Researcher: The target is a Nitrosomonas RiboL-PSP-HEPN domain-containing protein: MTLDDHAKQLGGLVGNFQSLEFMLRSFLFLQNGAPEGKDIYSFRVGESLPVSELTNWDSLGELIRKFNEEVNKYDLAKIDKEIVEIRDALAHGRVSACDPSDNLRLLKFDRPRNNQVKVLFNEAMTESWFVSQKKRVADAIQLVSKAMEVICVVKVEQKNEKI

The starting minibinder has 84 residues: MRSLRELFRELREAVRAGDIEAIIAAIRAILERLPDDPPSDDTIADVILKIRMYLAQAFATFPDNAFELATRFQDLLREFRRSR

Where do they meet?

Modeller: Binder helix 3 lies across a largely hydrophobic target surface that includes Phe22, Met23, Leu30 and Met148. Helix 1 brings arginines toward target Glu149. These structures and binding effects are predictions, not measurements, and may be mistaken.

Researcher: The opening round changes the binder with Arg16Lys, Arg33Lys and Tyr54Met. The arginines only graze the target, while Tyr54, in helix 3, rests on target Met148. Does this weaken binding?

Modeller: No, predicted binding looks unaffected, so the start remains the incumbent, the design to beat. Met54 contacts target Ser145 and Met148, suggesting that methionine can replace the ring's packing.

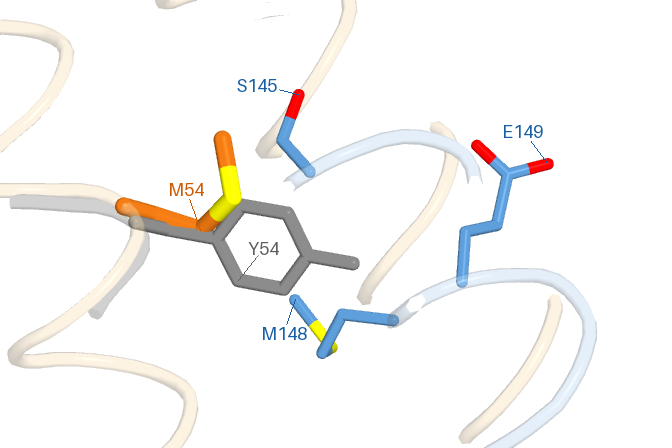
Tyr54Met beside target Ser145 and Met148, with the old side chain gray, the new one orange and target residues blue. In every panel, a dashed line is a polar contact in that particular model; some don't hold up in repeat predictions, and the text doesn't count them.

Researcher: Next come Arg16Phe, Asp41Glu and Met53Ile. Of these, only Met53 in helix 3 makes substantial contact, with target Met23, Ser26 and Met148. Is recognition compromised?

Modeller: Yes, modelled recognition suffers, and the changes are dropped. Ile53 keeps the same partners, but binder Leu49 loses target Phe22 and binder Tyr54 loses target Met148. Branching near the backbone may disturb neighbouring packing, though Met53Ile is not isolated.

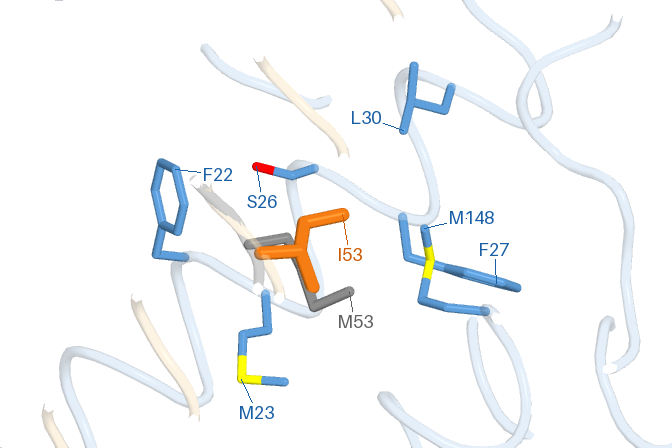
Met53Ile among target Met23, Ser26 and Met148.

Researcher: Binder Leu4 meets target Val156, Glu157 and Asn160, Asp46 meets target Leu30 and Val154, and Ala56 meets target Ser19 and Phe22. Would a Leu4Asn, Asp46Ile and Ala56Tyr variant be preferred?

Modeller: No, the incumbent is predicted to bind far better. Asn4 has no lasting contact, and Ile46 touches target Leu30 and Pro35. Tyr56 hydrogen-bonds to target Tyr41 but gives up the backbone bond to target Ser19. The losses at positions 4 and 56 could both matter.

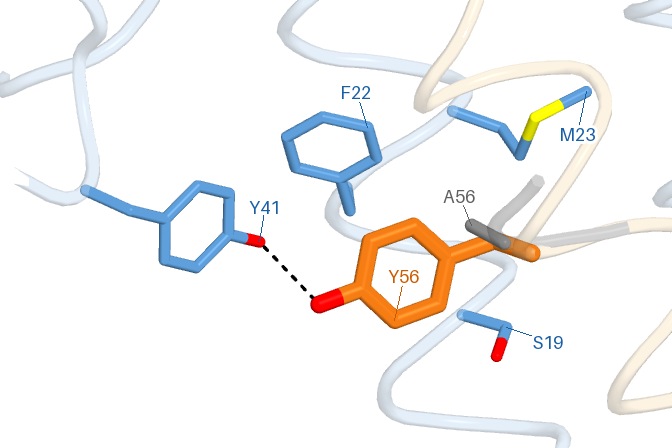
Ala56Tyr near target Ser19, Phe22 and Tyr41.

Researcher: In helix 3, Pro39 has no stable partner, Asp42 hydrogen-bonds to target Gly37, and Lys50 touches target Met148, bonds to Cys152 and pairs with Glu157. In your view, do Pro39Ser, Asp42Gly and Lys50Met make the binder stick better?

Modeller: Yes, predicted binding improves, and this becomes the incumbent. Met50 nestles against target Leu30, Met148, Cys152, Val153 and Val156, a hydrophobic patch that plausibly prefers an uncharged chain. Ser39 also hydrogen-bonds to target Lys162, while Gly42 makes little contact. No single change can claim the gain.

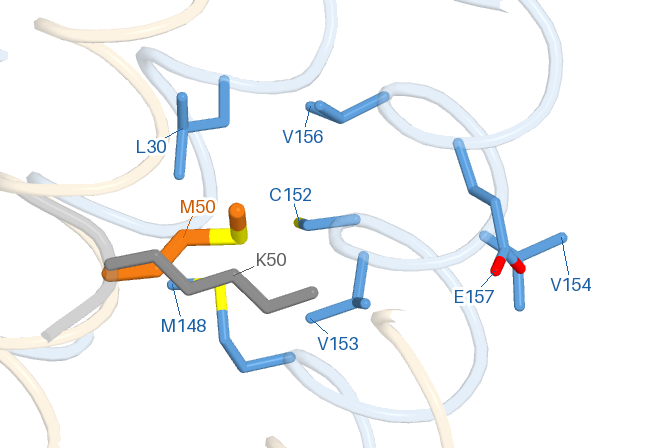
Lys50Met amid target Leu30, Met148, Cys152, Val153 and Val156.

Researcher: Do Leu34Phe, Ala45Ser and Ile48Asp improve recognition? Loop residue Leu34 brushes target Ile163. In helix 3, Ala45 rests on target Gly37 and Ile48 skims target Asp39.

Modeller: No, computed recognition worsens greatly, and the binder shifts position. Neither Ser45 nor Asp48 holds a contact, and Phe34 only grazes target Asn160. Placing a carboxylate near target Asp39 may cause repulsion.

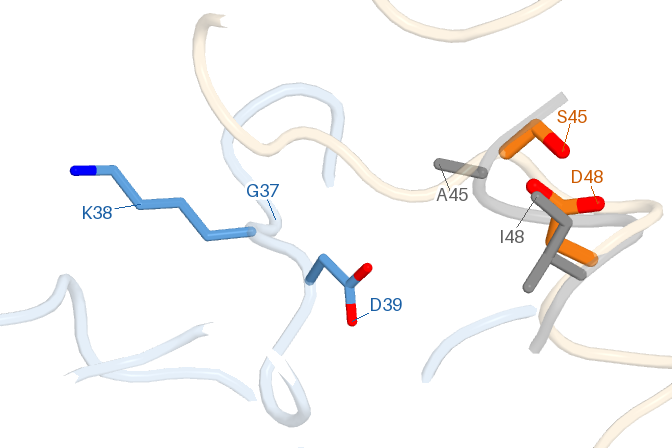
Ala45Ser and Ile48Asp opposite target Gly37, Lys38 and Asp39.

Researcher: Assess whether Arg9Glu, Asp46Met and Leu49Phe damage binding. Arg9 forms a salt bridge with target Glu149, Asp46 touches target Leu30, and Leu49 sits among target Phe22, Ser26, Phe29, Leu30 and Ile40.

Modeller: They do; predicted binding suffers severely. Glu9 faces a like charge in target Glu149, Met46 leaves target Leu30 for Ala34, Pro35 and Val156, and Phe49 loses target Phe22 and Ile40. Repulsion and a poorly fitting ring are both plausible causes.

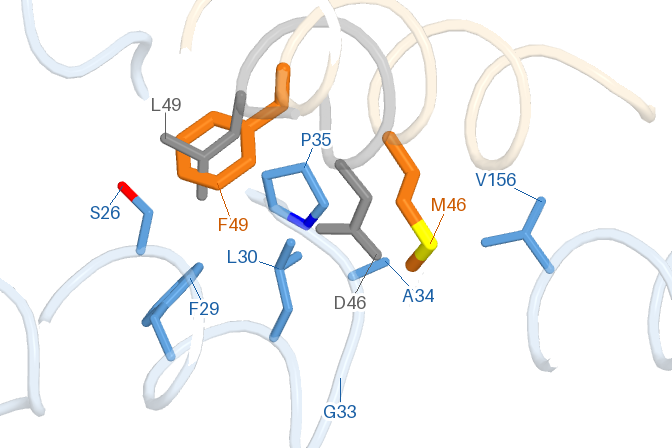
Leu49Phe and Asp46Met near target Phe29, Leu30 and Pro35.

Researcher: Loop residue Asp37 pairs with target Lys162, Asp41 grazes target Gly37, and Asp46 lies against target Leu30. Do Asp37Glu, Asp41Ser and Asp46Glu weaken binding?

Modeller: No, modelled binding looks unaffected, and the incumbent stays. Glu37 preserves its salt bridge, while Glu46 keeps target Leu30 and adds a bridge to Lys159. Longer acids seem tolerated at both positions, without a net benefit here.

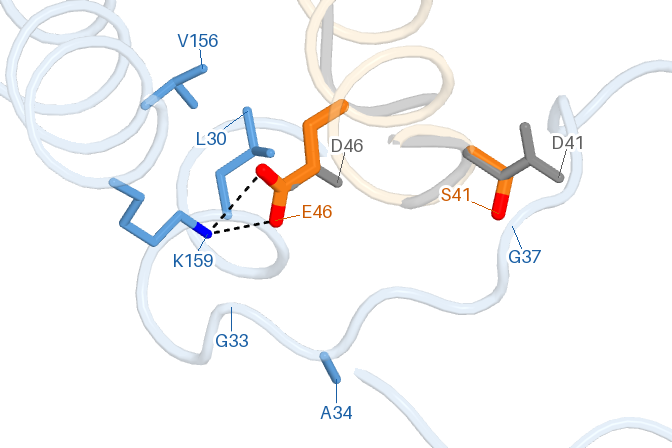
Asp46Glu and Asp41Ser with target Leu30, Gly37 and Lys159.

Researcher: Do Leu49Trp, Tyr54Gly and Ala60Val compromise recognition? Leu49 occupies its hydrophobic pocket, and Ala60 touches target Asn16. Tyr54 now contacts target Ser145 and Met148 and hydrogen-bonds to the backbone of Ser145 and Glu149.

Modeller: Yes, recognition is predicted to decline. Trp49 hydrogen-bonds to target Ser26 but loses Phe22, Phe29 and Leu30. Gly54 scarcely reaches the target, and glycine may also loosen the helix. Val60's added contact with target Gly15 apparently cannot compensate.

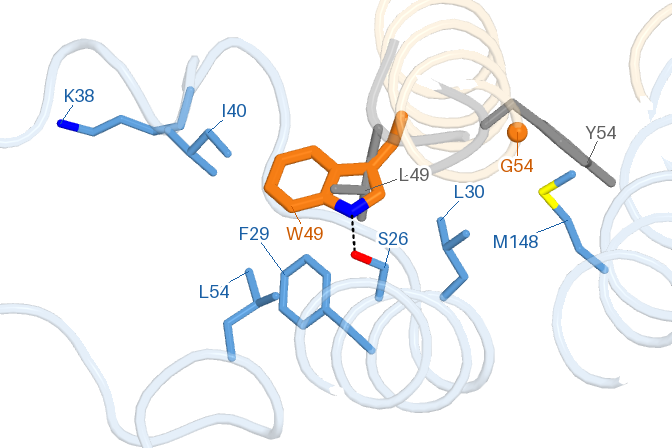
Leu49Trp and Tyr54Gly with target Ser26, Ile40 and Met148.

Researcher: Would Arg12Phe, Leu49Phe and Arg81Leu be preferred over the incumbent? Besides the pocket leucine, this replaces arginines in helices 1 and 4 that pair with target Glu149 and Asp39, respectively.

Modeller: No, the incumbent is expected to bind much better. Both salt bridges vanish, as does the one from binder Arg52 to target Asp39. Phe49 again misses target Phe22 and Ile40, consistent with a poor fit, although the lost charges may matter as much.

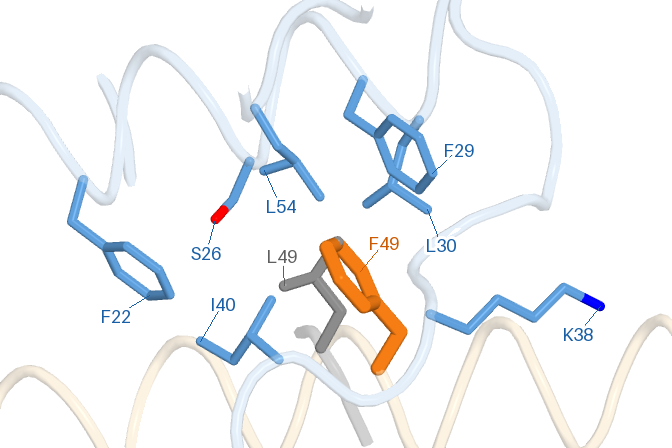
Leu49Phe among target Phe22, Phe29, Leu30 and Ile40.

Researcher: Binder Met1 and Ser3 make little or no contact. Arg52, in helix 3, lies against target Phe22, Ile40 and Tyr41 and pairs with Asp39. Do Met1Arg, Ser3Thr and Arg52Ala make the binder stick better?

Modeller: No, predicted binding stays roughly where it was, so they are not kept. Ala52 still touches target Phe22 and Tyr41. The salt bridge appears dispensable, perhaps because binder Arg81 also pairs with target Asp39.

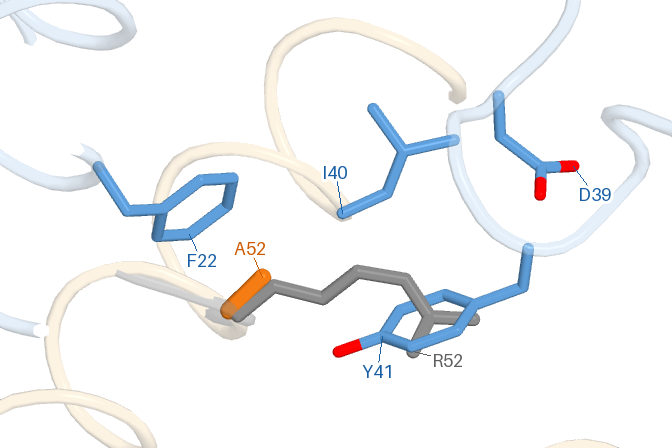
Arg52Ala beside target Phe22, Asp39 and Tyr41.

Researcher: Do Ser40Trp, Tyr54His and Ala56Thr, all in helix 3, confer better recognition? Ser40 brushes target Lys162, Tyr54 bonds to the target backbone, and Ala56 bonds through its own backbone to target Ser19.

Modeller: No, modelled recognition worsens sharply. Trp40 gains packing with target Asn160, Lys162 and Ile163, but His54 and Thr56 lose those hydrogen bonds. Histidine may be too short, and threonine too bulky for such a close approach.

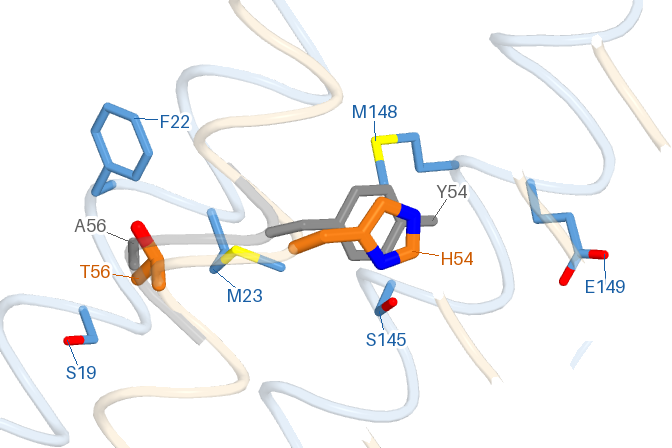
Ala56Thr and Tyr54His with target Ser19, Phe22, Ser145 and Met148.

Researcher: Assess whether Arg5Tyr, Arg16Gln and Gly42Val damage binding. In helix 1, Arg5 pairs with target Glu149 and touches Val153 and Val154, while Arg16 meets target Gln142. Gly42 skims target Gly37.

Modeller: They do; computed binding suffers. Tyr5 offers target Glu149 a hydrogen bond in place of a salt bridge, binder Arg9 loses its bridge too, and Gln16 disengages. Val42 makes little contact. Poorer charge pairing is a likely contributor.

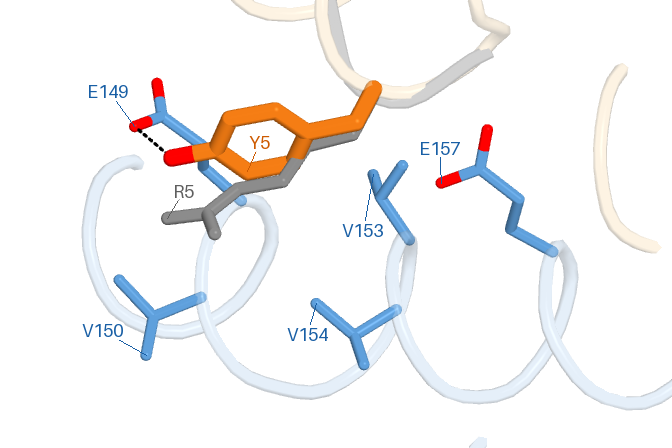
Arg5Tyr near target Glu149, Val153 and Val154.

Researcher: Do Arg2Lys, Met53Ala and Thr61Glu weaken binding? Arg2 and Thr61 lack stable partners, whereas Met53 contacts target Met23, Ser26 and Met148.

Modeller: No, they strengthen predicted binding, and all are carried forward. Ala53 retains only target Met148, Glu61 grazes target Ile141 and Gln142, and Lys2 stays free. These contacts don't explain the gain. Small, helix-favoring alanine might settle more easily than methionine or isoleucine, but its effect is not isolated.

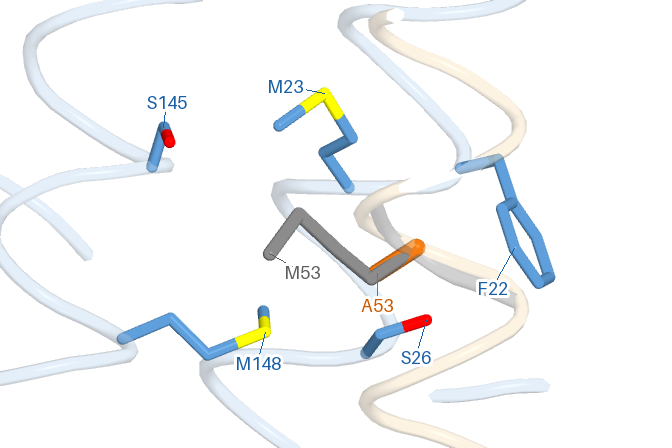
Met53Ala facing target Met23, Ser26 and Met148.

Researcher: Do Arg33Tyr, Leu34Met and Tyr54Gln compromise recognition? Arg33 and Leu34 only brush the target's tail, while Tyr54 still engages target Ser145, Met148 and Glu149.

Modeller: Yes, predicted recognition is heavily compromised. Gln54 hydrogen-bonds to target Ser145 but loses the packing on Met148, and Tyr33 and Met34 offer little contact. Helix 1 also sheds interactions. A polar group alone may be insufficient at position 54.

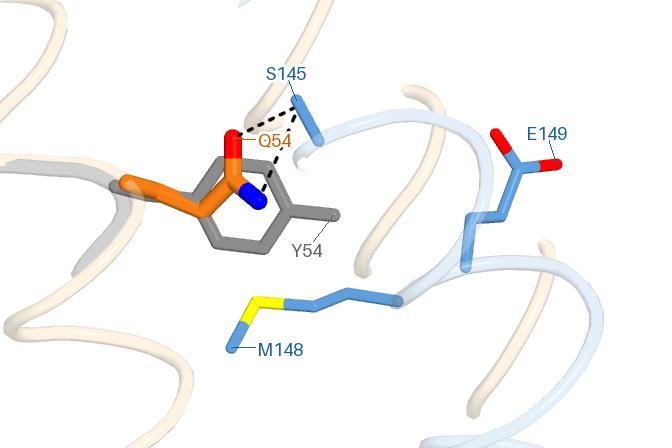
Tyr54Gln beside target Ser145, Met148 and Glu149.

Researcher: Would a variant with Asp37Ser, Thr43Ala and Tyr54Val be preferred? Asp37 pairs with target Lys162, Thr43 in helix 3 hydrogen-bonds to target Asn160, and Tyr54 has the same partners as before.

Modeller: No, the incumbent is predicted to bind better. Ser37 loses the salt bridge, Ala43 keeps its packing without the hydrogen bond, and Val54 hardly reaches target Ser145. Each loss could contribute.

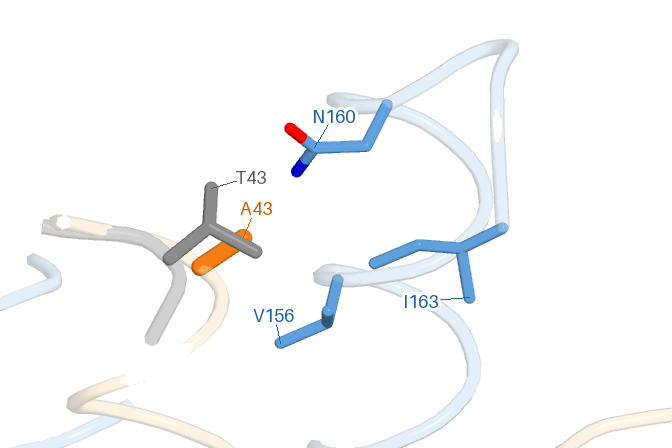
Thr43Ala near target Val156, Asn160 and Ile163.

Researcher: What is your view of Ser3Thr, Met50Leu and Arg52Ala? Ser3 grazes target Glu157, Met50 covers the patch around target Cys152, and Arg52 meets target Phe22, Tyr41 and Asp39. Does the binder stick better?

Modeller: No, expected binding is about level, and the incumbent stays. Leu50 keeps all of methionine's partners, suggesting that either hydrophobic chain serves. Ala52 again preserves packing on the target's rings without the salt bridge.

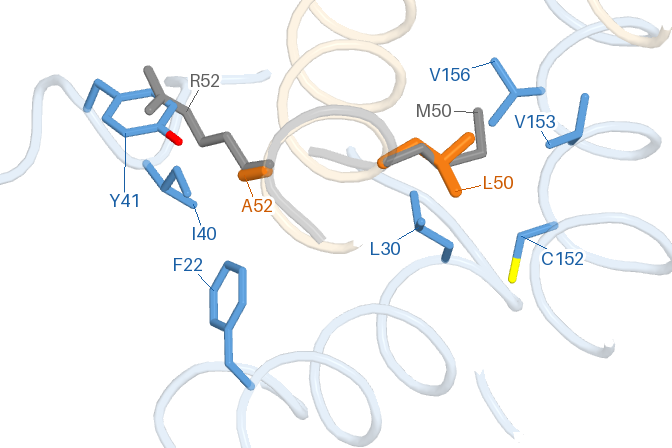
Met50Leu and Arg52Ala with target Phe22, Leu30, Tyr41 and Cys152.

Researcher: Which design comes out best overall?

Modeller: The one carrying Pro39Ser, Asp42Gly and Lys50Met together with Arg2Lys, Met53Ala and Thr61Glu. It has a confidently modelled interface and is predicted to bind better than the start.

Its sequence is: MKSLRELFRELREAVRAGDIEAIIAAIRAILERLPDDPSSDGTIADVILMIRAYLAQAFAEFPDNAFELATRFQDLLREFRRSR

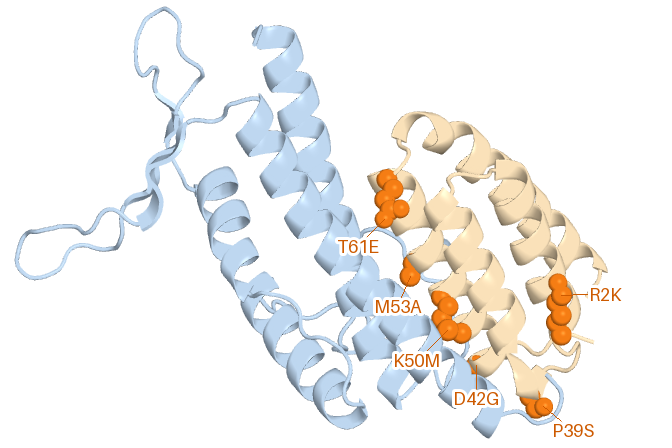
The final complex, with the target pale blue, the binder pale orange and side chains that differ from the start as orange spheres.

Researcher: What does this target want from a binder?

Modeller: Because the changes come in groups, preferences at single positions are inferences. The predictions favor a closely fitting helix 3, with leucine at 49 in the pocket around target Phe22 and Leu30, and methionine or leucine at 50 on the adjoining hydrophobic patch. They favor alanine at 53 and 56, and tyrosine at 54 to combine packing with hydrogen bonds, although methionine is tolerated there in the starting design.

Around that core, they favor complementary charges: binder Arg5, Arg9 and Arg12 toward target Glu149, an acid at 37 toward target Lys162, and probably binder Arg81 toward target Asp39. Binder position 46 accepts either acid, and 52 accepts alanine.

The binder features to avoid are those seen in designs with poorer predicted binding: aromatic rings at 49, larger residues at 56, small or polar replacements for Tyr54, hydrophobic residues at 46, and acids facing target Glu149 or Asp39.